Biochemist: Which surface does this minibinder cover on its target, a DUF6292 domain-containing protein from Amycolatopsis?

Target: MDIYGWDAAESALQAYVAVVADALGVPPESTCAMTGRPASAYIALDERLPGFPDRDLALIWEDTQGWAAAIETHSGEDVIVVAYLGREVVPAPREVVAFLRDLLADAQPGQLEPPNFPRCPDLTERLGRHGHTGSHQSMTTRSPS

Starting binder: NDELEEMEEILIEIIRQFARRILEKIENGEVSEEELKRDLKQLNRMIRFLRFLRYVIRRRRQQ

Modelled complex:
């Protein structure tokens, strides 16, 4: 009854982040995920943005803001967001890959304003939909027309 | 909340102990160049995680 999923939510988030990191070519030891309010995740990148060549770059995720690119600083602020992916809170891993690719190409993807996604009661399910690489079902057996 | 702040204190101590161990290896001549590069990379990863943890703590305080 009460195993509602703080364990399941954490596992789903960790699995989703692992699939995203794998798609980015990032090893798992450079990632972490934390549940709570907000639930959040981090992927440390080795690449740097053209506009901030002297600063470490990360992707961060929050359950109300989705993915964001952030630079890490030494001057008393630890992390500064420079762009949000936007659109939805749990995008497919390939959308995160495209976001990073466009950032590195200085194409200014995403948005400057933080999104405010409503907290989603099916968040664990949505995370799980992307969080395993071999468990998709074809939708070809369902024919709407 | 208090659990993340406790994690921060623990992580700081882990980082401090790991850094001290690296210095001891160097002082005692017990580290190869390859091992030192690996240890420093691991230390940098811990420091980056500490930065993220501090960011999360600030975000949670904003409610």
């Amino acid at each position: 009854m009460d195993i509602y999923g703080w364990d399941a939510a954490e596992s789903a988030l960790q699995a989703y982040v692992a699939v995203v990191a794998d798609a980015l070519g990032v090893p798992p030891e450079s990632t972490c995920a934390m549940t709570g309010r907000p639930a959040s995740a981090y992927i440390a990148l080795d690449e740097r943005l053209p506009g901030f060549p002297d600063r470490d770059l990360a992707l961060i995720w929050e359950d109300t803001q989705g993915w964001a690119a952030a630079i890490e600083t030494h001057s008393g602020e630890d992390v500064i967001v420079v762009a949000y992916l936007g659109r939805e809170v749990v995008p497919a891993p390939r959308e995160v890959v495209a976001f990073l690719r466009d950032l590195l190409a200085d194409a200014q993807p995403g948005q400057l304003e933080p999104p405010n996604f409503p907290r989603c009661p099916d968040l664990t399910e949505r995370l799980g939909r992307h969080g395993h690489t071999g468990s998709h079902q074809s939708m070809t057996t369902r024919s709407p027309s | 909340n208090d659990e993340l702040e406790e994690m921060e204190e623990i992580l700081i101590e882990i980082i401090r102990q790991f850094a001290r161990r690296i210095l001891e290896k160097i002082e005692n001549g017990e580290v190869s160049e390859e091992e030192l590069k690996r240890d420093l990379k691991q230390l940098n990863r811990m420091i980056r995680f500490l930065r993220f943890l501090r960011y999360v703590i600030r975000r949670r305080r904003q409610q």

Structural biologist: Its second helix lies across strands bearing the target's Met34, Tyr42 and Ile60, bordered by acidic residues. All structures and binding effects here are computed, not measured.

Biochemist: With that as the reference, what do Glu3→Val, Glu6→Arg and Lys41→Arg do?

Structural biologist: They are predicted to weaken binding. None of these positions holds a steady target contact before or after, so local contacts don't explain it.

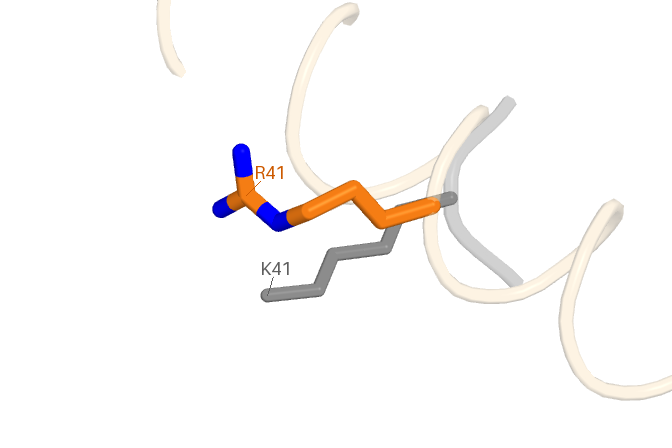
Lys41→Arg, with no target residue near enough to draw; close-ups show old side chains gray, new ones orange and target residues blue. Each close-up shows one of several predicted models, with close polar atoms joined by dashes; the description keeps to bonds found in a majority of the models.

Biochemist: And Val31→Ile, Gln42→Ser and Phe52→Tyr?

Structural biologist: A predicted loss. Only position 52, in the middle of the interface, engages the target. Tyrosine adds hydrogen bonds to target Ser40 and the Ala41 backbone but stops packing against Ile60. Its share of the loss is uncertain.

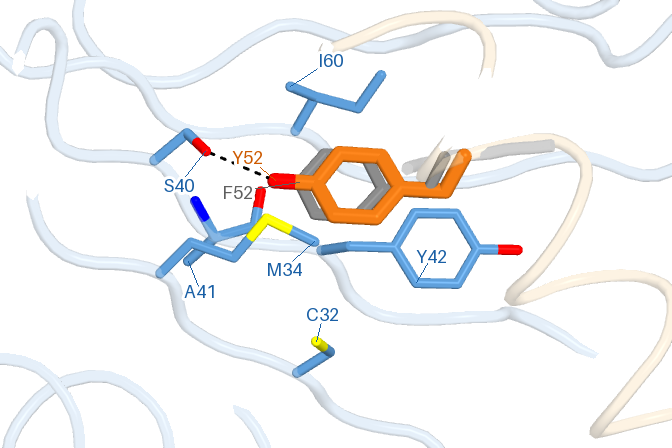
Phe52→Tyr among target Cys32, Met34, Ser40, Ala41, Tyr42 and Ile60.

Biochemist: What about Phe52→Tyr with Glu3→Val?

Structural biologist: Predicted affinity falls. Val3 reaches target Tyr4, and Tyr52 bonds to the target's Ala41 backbone but leaves Cys32 and Ser40. Nearby, binder Tyr55 loses target Ile60 and Glu62, which may contribute.

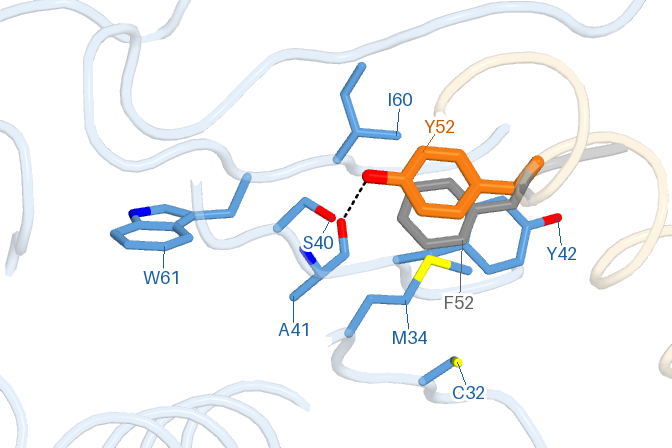
Phe52→Tyr with target Met34, Ala41, Tyr42 and Ile60.

Biochemist: How do Phe49→Ile, Arg51→Ser and Arg59→Tyr fare in the second helix?

Structural biologist: They are expected to hurt. The binder shifts, and although Ile49 touches more of the target, salt bridges disappear: Arg51's to target Asp56 and Glu72, and Arg59's to Glu62. Neutral replacements probably suit this acidic border less well.

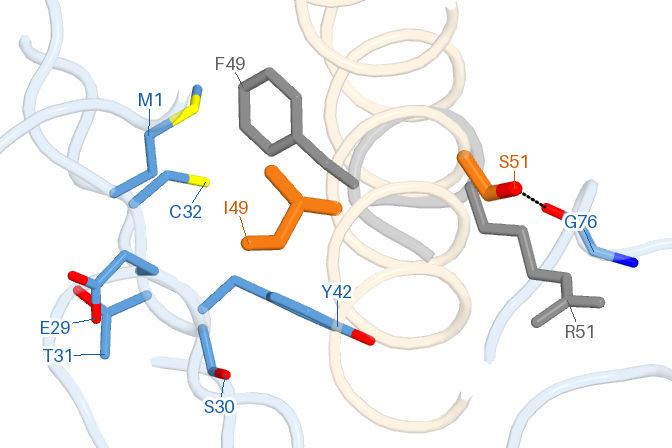
Phe49→Ile and Arg51→Ser near target Ser30, Thr31, Cys32, Tyr42 and Gly76.

Biochemist: Suppose the substitutions are Phe49→Gln and Arg51→Ala?

Structural biologist: That candidate is predicted to weaken binding. Gln49 gives up packing on target Cys32 and only grazes Glu29 and Thr31. Ala51 rests against target Gly76 but cannot form arginine's salt bridges.

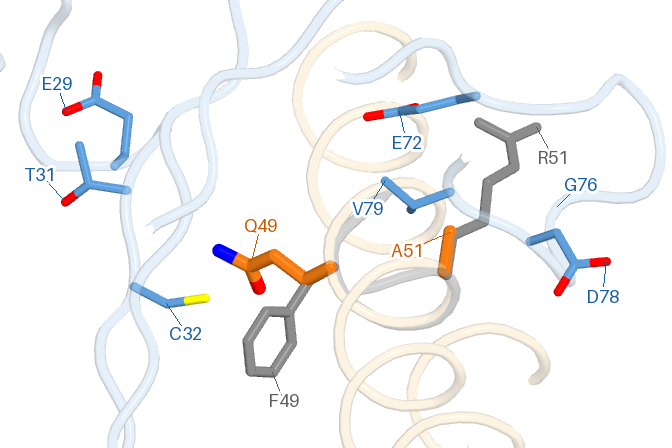
Phe49→Gln and Arg51→Ala near target Glu29, Thr31, Cys32, Glu72 and Gly76.

Biochemist: What comes of Leu4→Arg, Arg48→Ala and Arg60→Leu?

Structural biologist: A large predicted loss, with no reliable placement of the binder. In the reference, binder Arg48 pairs with target Glu72 and hydrogen-bonds to Tyr42 and the Leu45 and Leu57 backbones. Losing that network is a plausible cause, though Arg60's bond to the target's Thr35 backbone is also at stake.

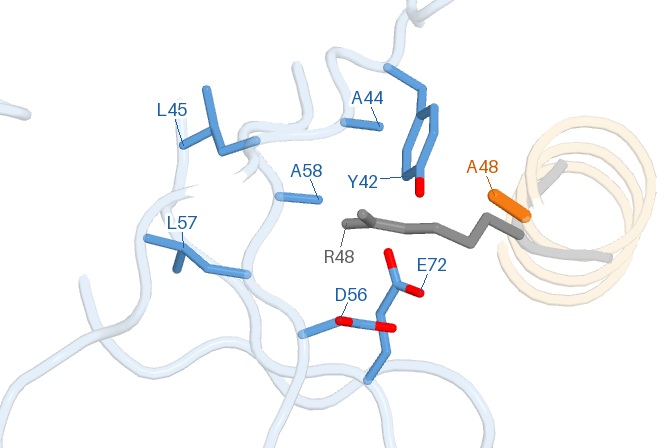
Arg48→Ala, laid onto the earlier design's pose, with target Tyr42, Leu45, Asp56, Leu57 and Glu72.

Biochemist: And Leu4→Glu, Leu53→Met and Val56→Glu?

Structural biologist: Predicted affinity falls sharply, and the binder's position is uncertain. In the reference, Leu53 and Val56 pack against target Met34, while Leu4 brushes it. Two carboxylates probably sit badly around that nonpolar side chain.

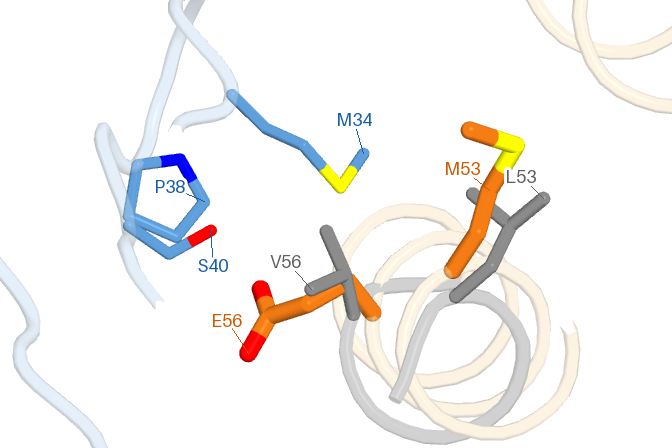
Val56→Glu and Leu53→Met near target Met34, Pro38 and Ser40.

Biochemist: What happens with Arg48→Asn, Val56→Gln and Arg59→Gln?

Structural biologist: They are expected to hurt badly, and no dependable binding arrangement emerges. Amides cannot reproduce the arginines' salt bridges to target Glu72 and Glu62, and glutamine puts a polar group where valine covered target Met34. Any of these could matter.

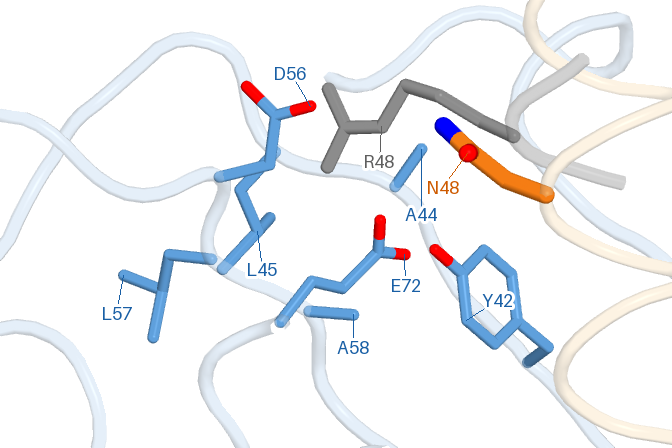
Arg48→Asn with target Tyr42, Leu45, Asp56, Leu57 and Glu72.

Biochemist: How about Leu11→Arg, Phe49→Ala and Leu53→Ile?

Structural biologist: They are predicted to strengthen binding, and this candidate becomes the reference. Arg11 reaches from the first helix to the target's Thr31 backbone, where leucine made no steady contact. Ala49 moves from target Cys32 to Tyr42, and Ile53 from Met34 to Cys32. Binder Leu4 and Met7 now cover Met34, although Arg51 loses its bridge to target Glu72. Removing the bulky ring may let both helices settle, but no substitution is isolated.

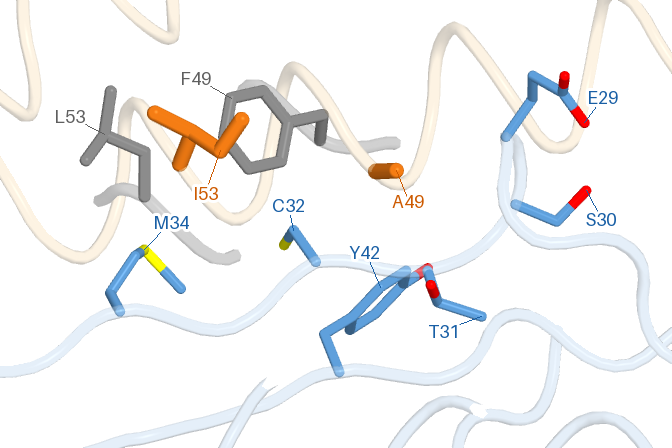
Phe49→Ala and Leu53→Ile near target Thr31, Cys32, Met34 and Tyr42.

Biochemist: On that reference, what do Glu6→Arg, Gln42→Tyr and Arg60→Lys give?

Structural biologist: A predicted loss. Binder position 42 trades its hydrogen bond to target Ser30 for contacts with Pro27 and Glu29, and Arg6 only skims target Tyr4. Lys60 drops arginine's bonds to the target's Thr35 and Pro38 backbones, perhaps because one amino group cannot span both.

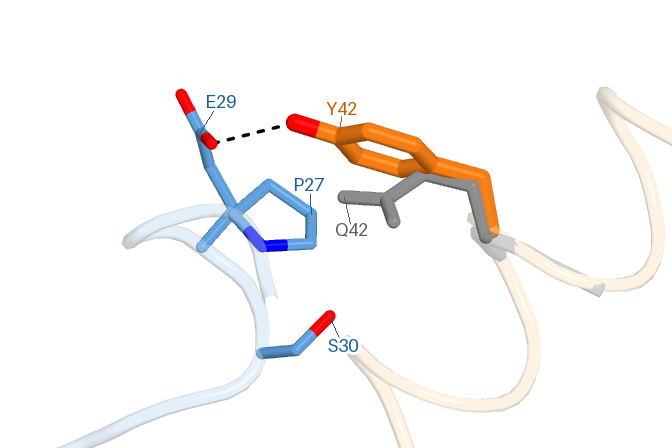
Gln42→Tyr beside target Pro27, Glu29 and Ser30.

Biochemist: And Glu3→Asp with Arg59→Lys?

Structural biologist: Predicted affinity is essentially unchanged, so the reference stays. Asp3 avoids glutamate's close approach to the like-charged target Glu10, while Lys59 loses the bridge to target Glu62. The effects may cancel, or both may be small.

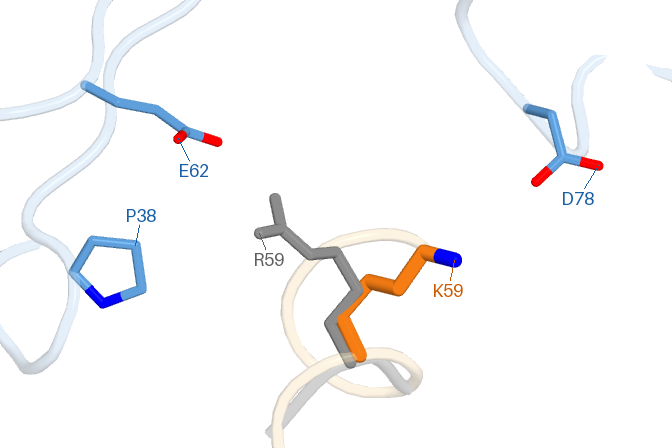
Arg59→Lys near target Pro38, Glu62 and Asp78.

Biochemist: Where do Met46→Ser, Ile53→Phe and Arg59→His lead?

Structural biologist: To a large predicted loss. Ser46 gives up packing on target Glu29, and His59 loses target Glu62. Phe53 contacts target Cys32 and Met34, but binder Leu4 and Met7 come off Met34, suggesting that the ring crowds out the first helix.

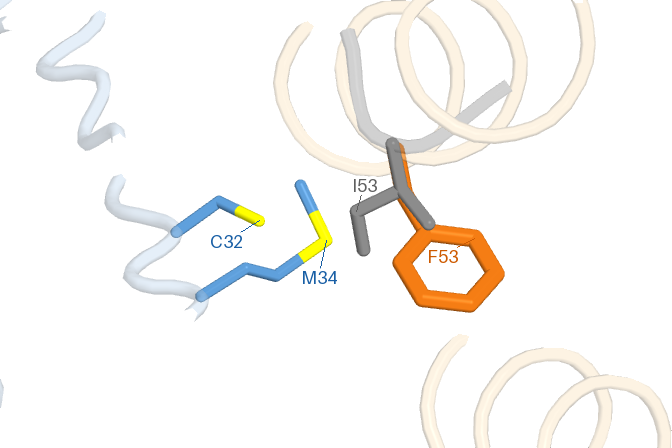
Ile53→Phe against target Cys32 and Met34.

Biochemist: What about Asn44→Arg with Phe52→Tyr?

Structural biologist: The pair is expected to help, and is carried into the reference. Asn44 hardly reached target Asp56, whereas arginine forms a salt bridge with it, despite the target's own Arg48 nearby. Tyr52 keeps packing on target Met34, Tyr42 and Ile60, adds Val79 and hydrogen-bonds to Ser40. Since tyrosine also appeared in two predicted losses, its value may depend on its surroundings, or Arg44 may supply the gain.

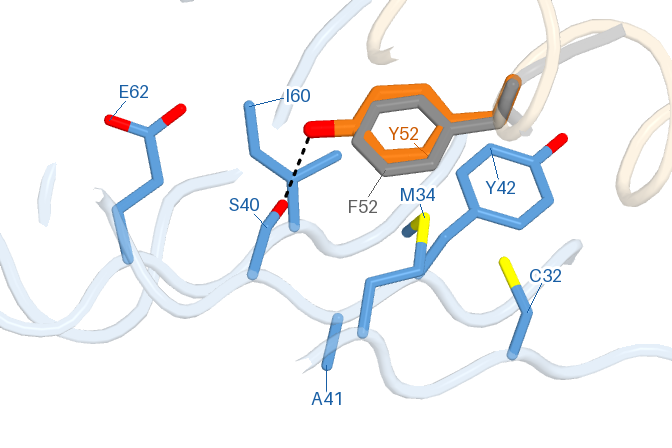
Phe52→Tyr among target Met34, Ser40, Tyr42 and Ile60.

Biochemist: What do Val31→Ile and Gln42→Glu change?

Structural biologist: Predicted binding holds about level, and neither is kept. Binder position 31, in the connecting loop, still makes no steady contact. Glu42 preserves glutamine's contacts with target Pro27 and Ser30, and seems to tolerate the like charge of target Glu29.

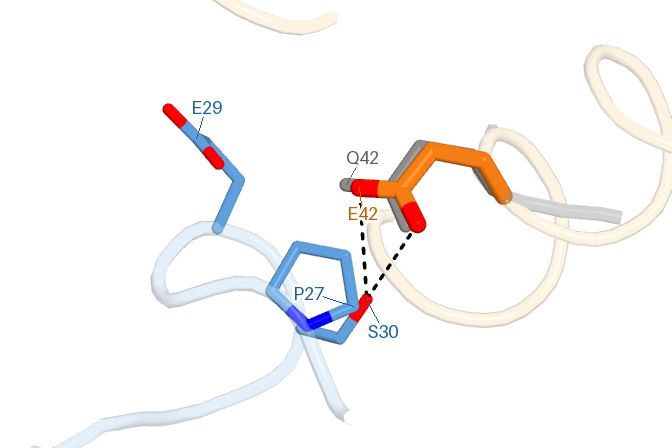
Gln42→Glu beside target Pro27, Glu29 and Ser30.

Biochemist: And Glu3→Val, Glu6→Arg and Met7→Val, in the first helix?

Structural biologist: Predicted affinity falls. Methionine packed against target Met34, which the shorter Val7 scarcely reaches. Val3 only grazes the target and Arg6 has no steady contact. Lost packing may contribute, but those two substitutions also featured in earlier predicted losses.

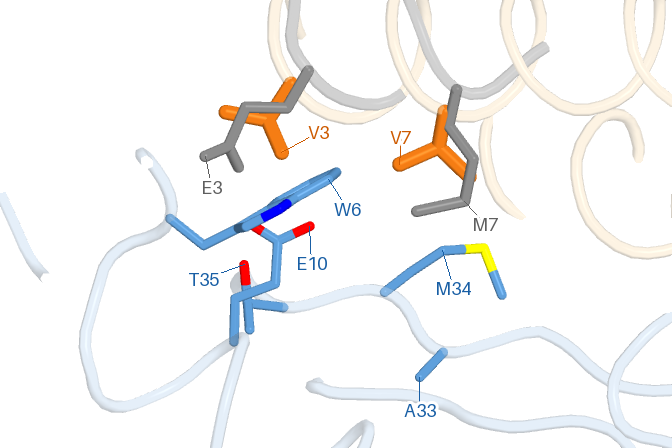
Met7→Val and Glu3→Val near target Glu10, Ala33, Met34 and Thr35.

Biochemist: How do Leu4→Ala, Glu8→Phe and Tyr55→Leu compare?

Structural biologist: There is no clear predicted gain or loss, so the reference stands. Leu55 packs on target Asp78 and Val79 as tyrosine did, and position 8 stays out of contact. Ala4 largely lets go of target Met34, but binder Glu3 now touches it and bonds to target Thr35, possibly compensating.

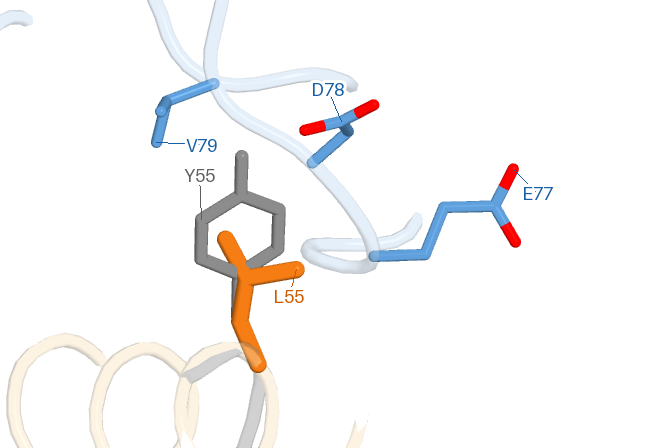
Tyr55→Leu beside target Glu77, Asp78 and Val79.

Biochemist: Which design is best overall?

Structural biologist: The one carrying Leu11→Arg, Asn44→Arg, Phe49→Ala, Phe52→Tyr and Leu53→Ile, a large predicted gain over the start with a confidently modelled interface.

Final binder: NDELEEMEEIRIEIIRQFARRILEKIENGEVSEEELKRDLKQLRRMIRALRYIRYVIRRRRQQ

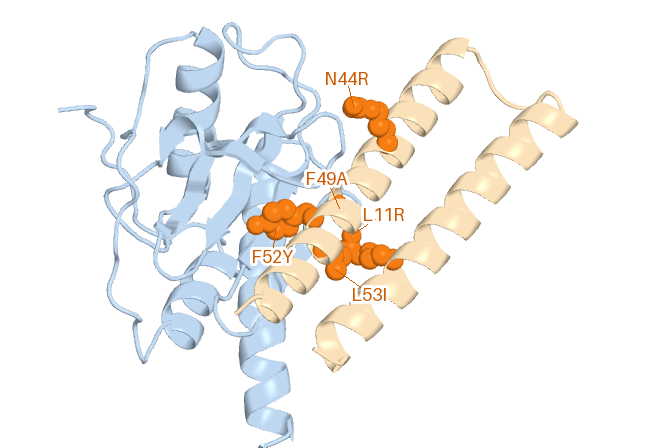
The final complex, with the target pale blue, the binder pale orange and side chains that differ from the start as orange spheres.

Biochemist: So what does this target want from a binder?

Structural biologist: The predictions favor a nonpolar center: an aromatic ring at binder position 52 against target Tyr42 and Ile60, a small Ala49 beside it, and Met7, Ile53 and Val56 around target Met34. At the border they favor arginines, with 44 and 48 meeting target Asp56, 48 also reaching Glu72, and 11 and 60 bonding to the target's backbone. Positions 55 and 59 appear more forgiving.

They disfavor removing Arg48 or Arg51, polar side chains at 56, a bulky ring at 53 and shortening Met7. Because every substitution came with others, these preferences remain inferences.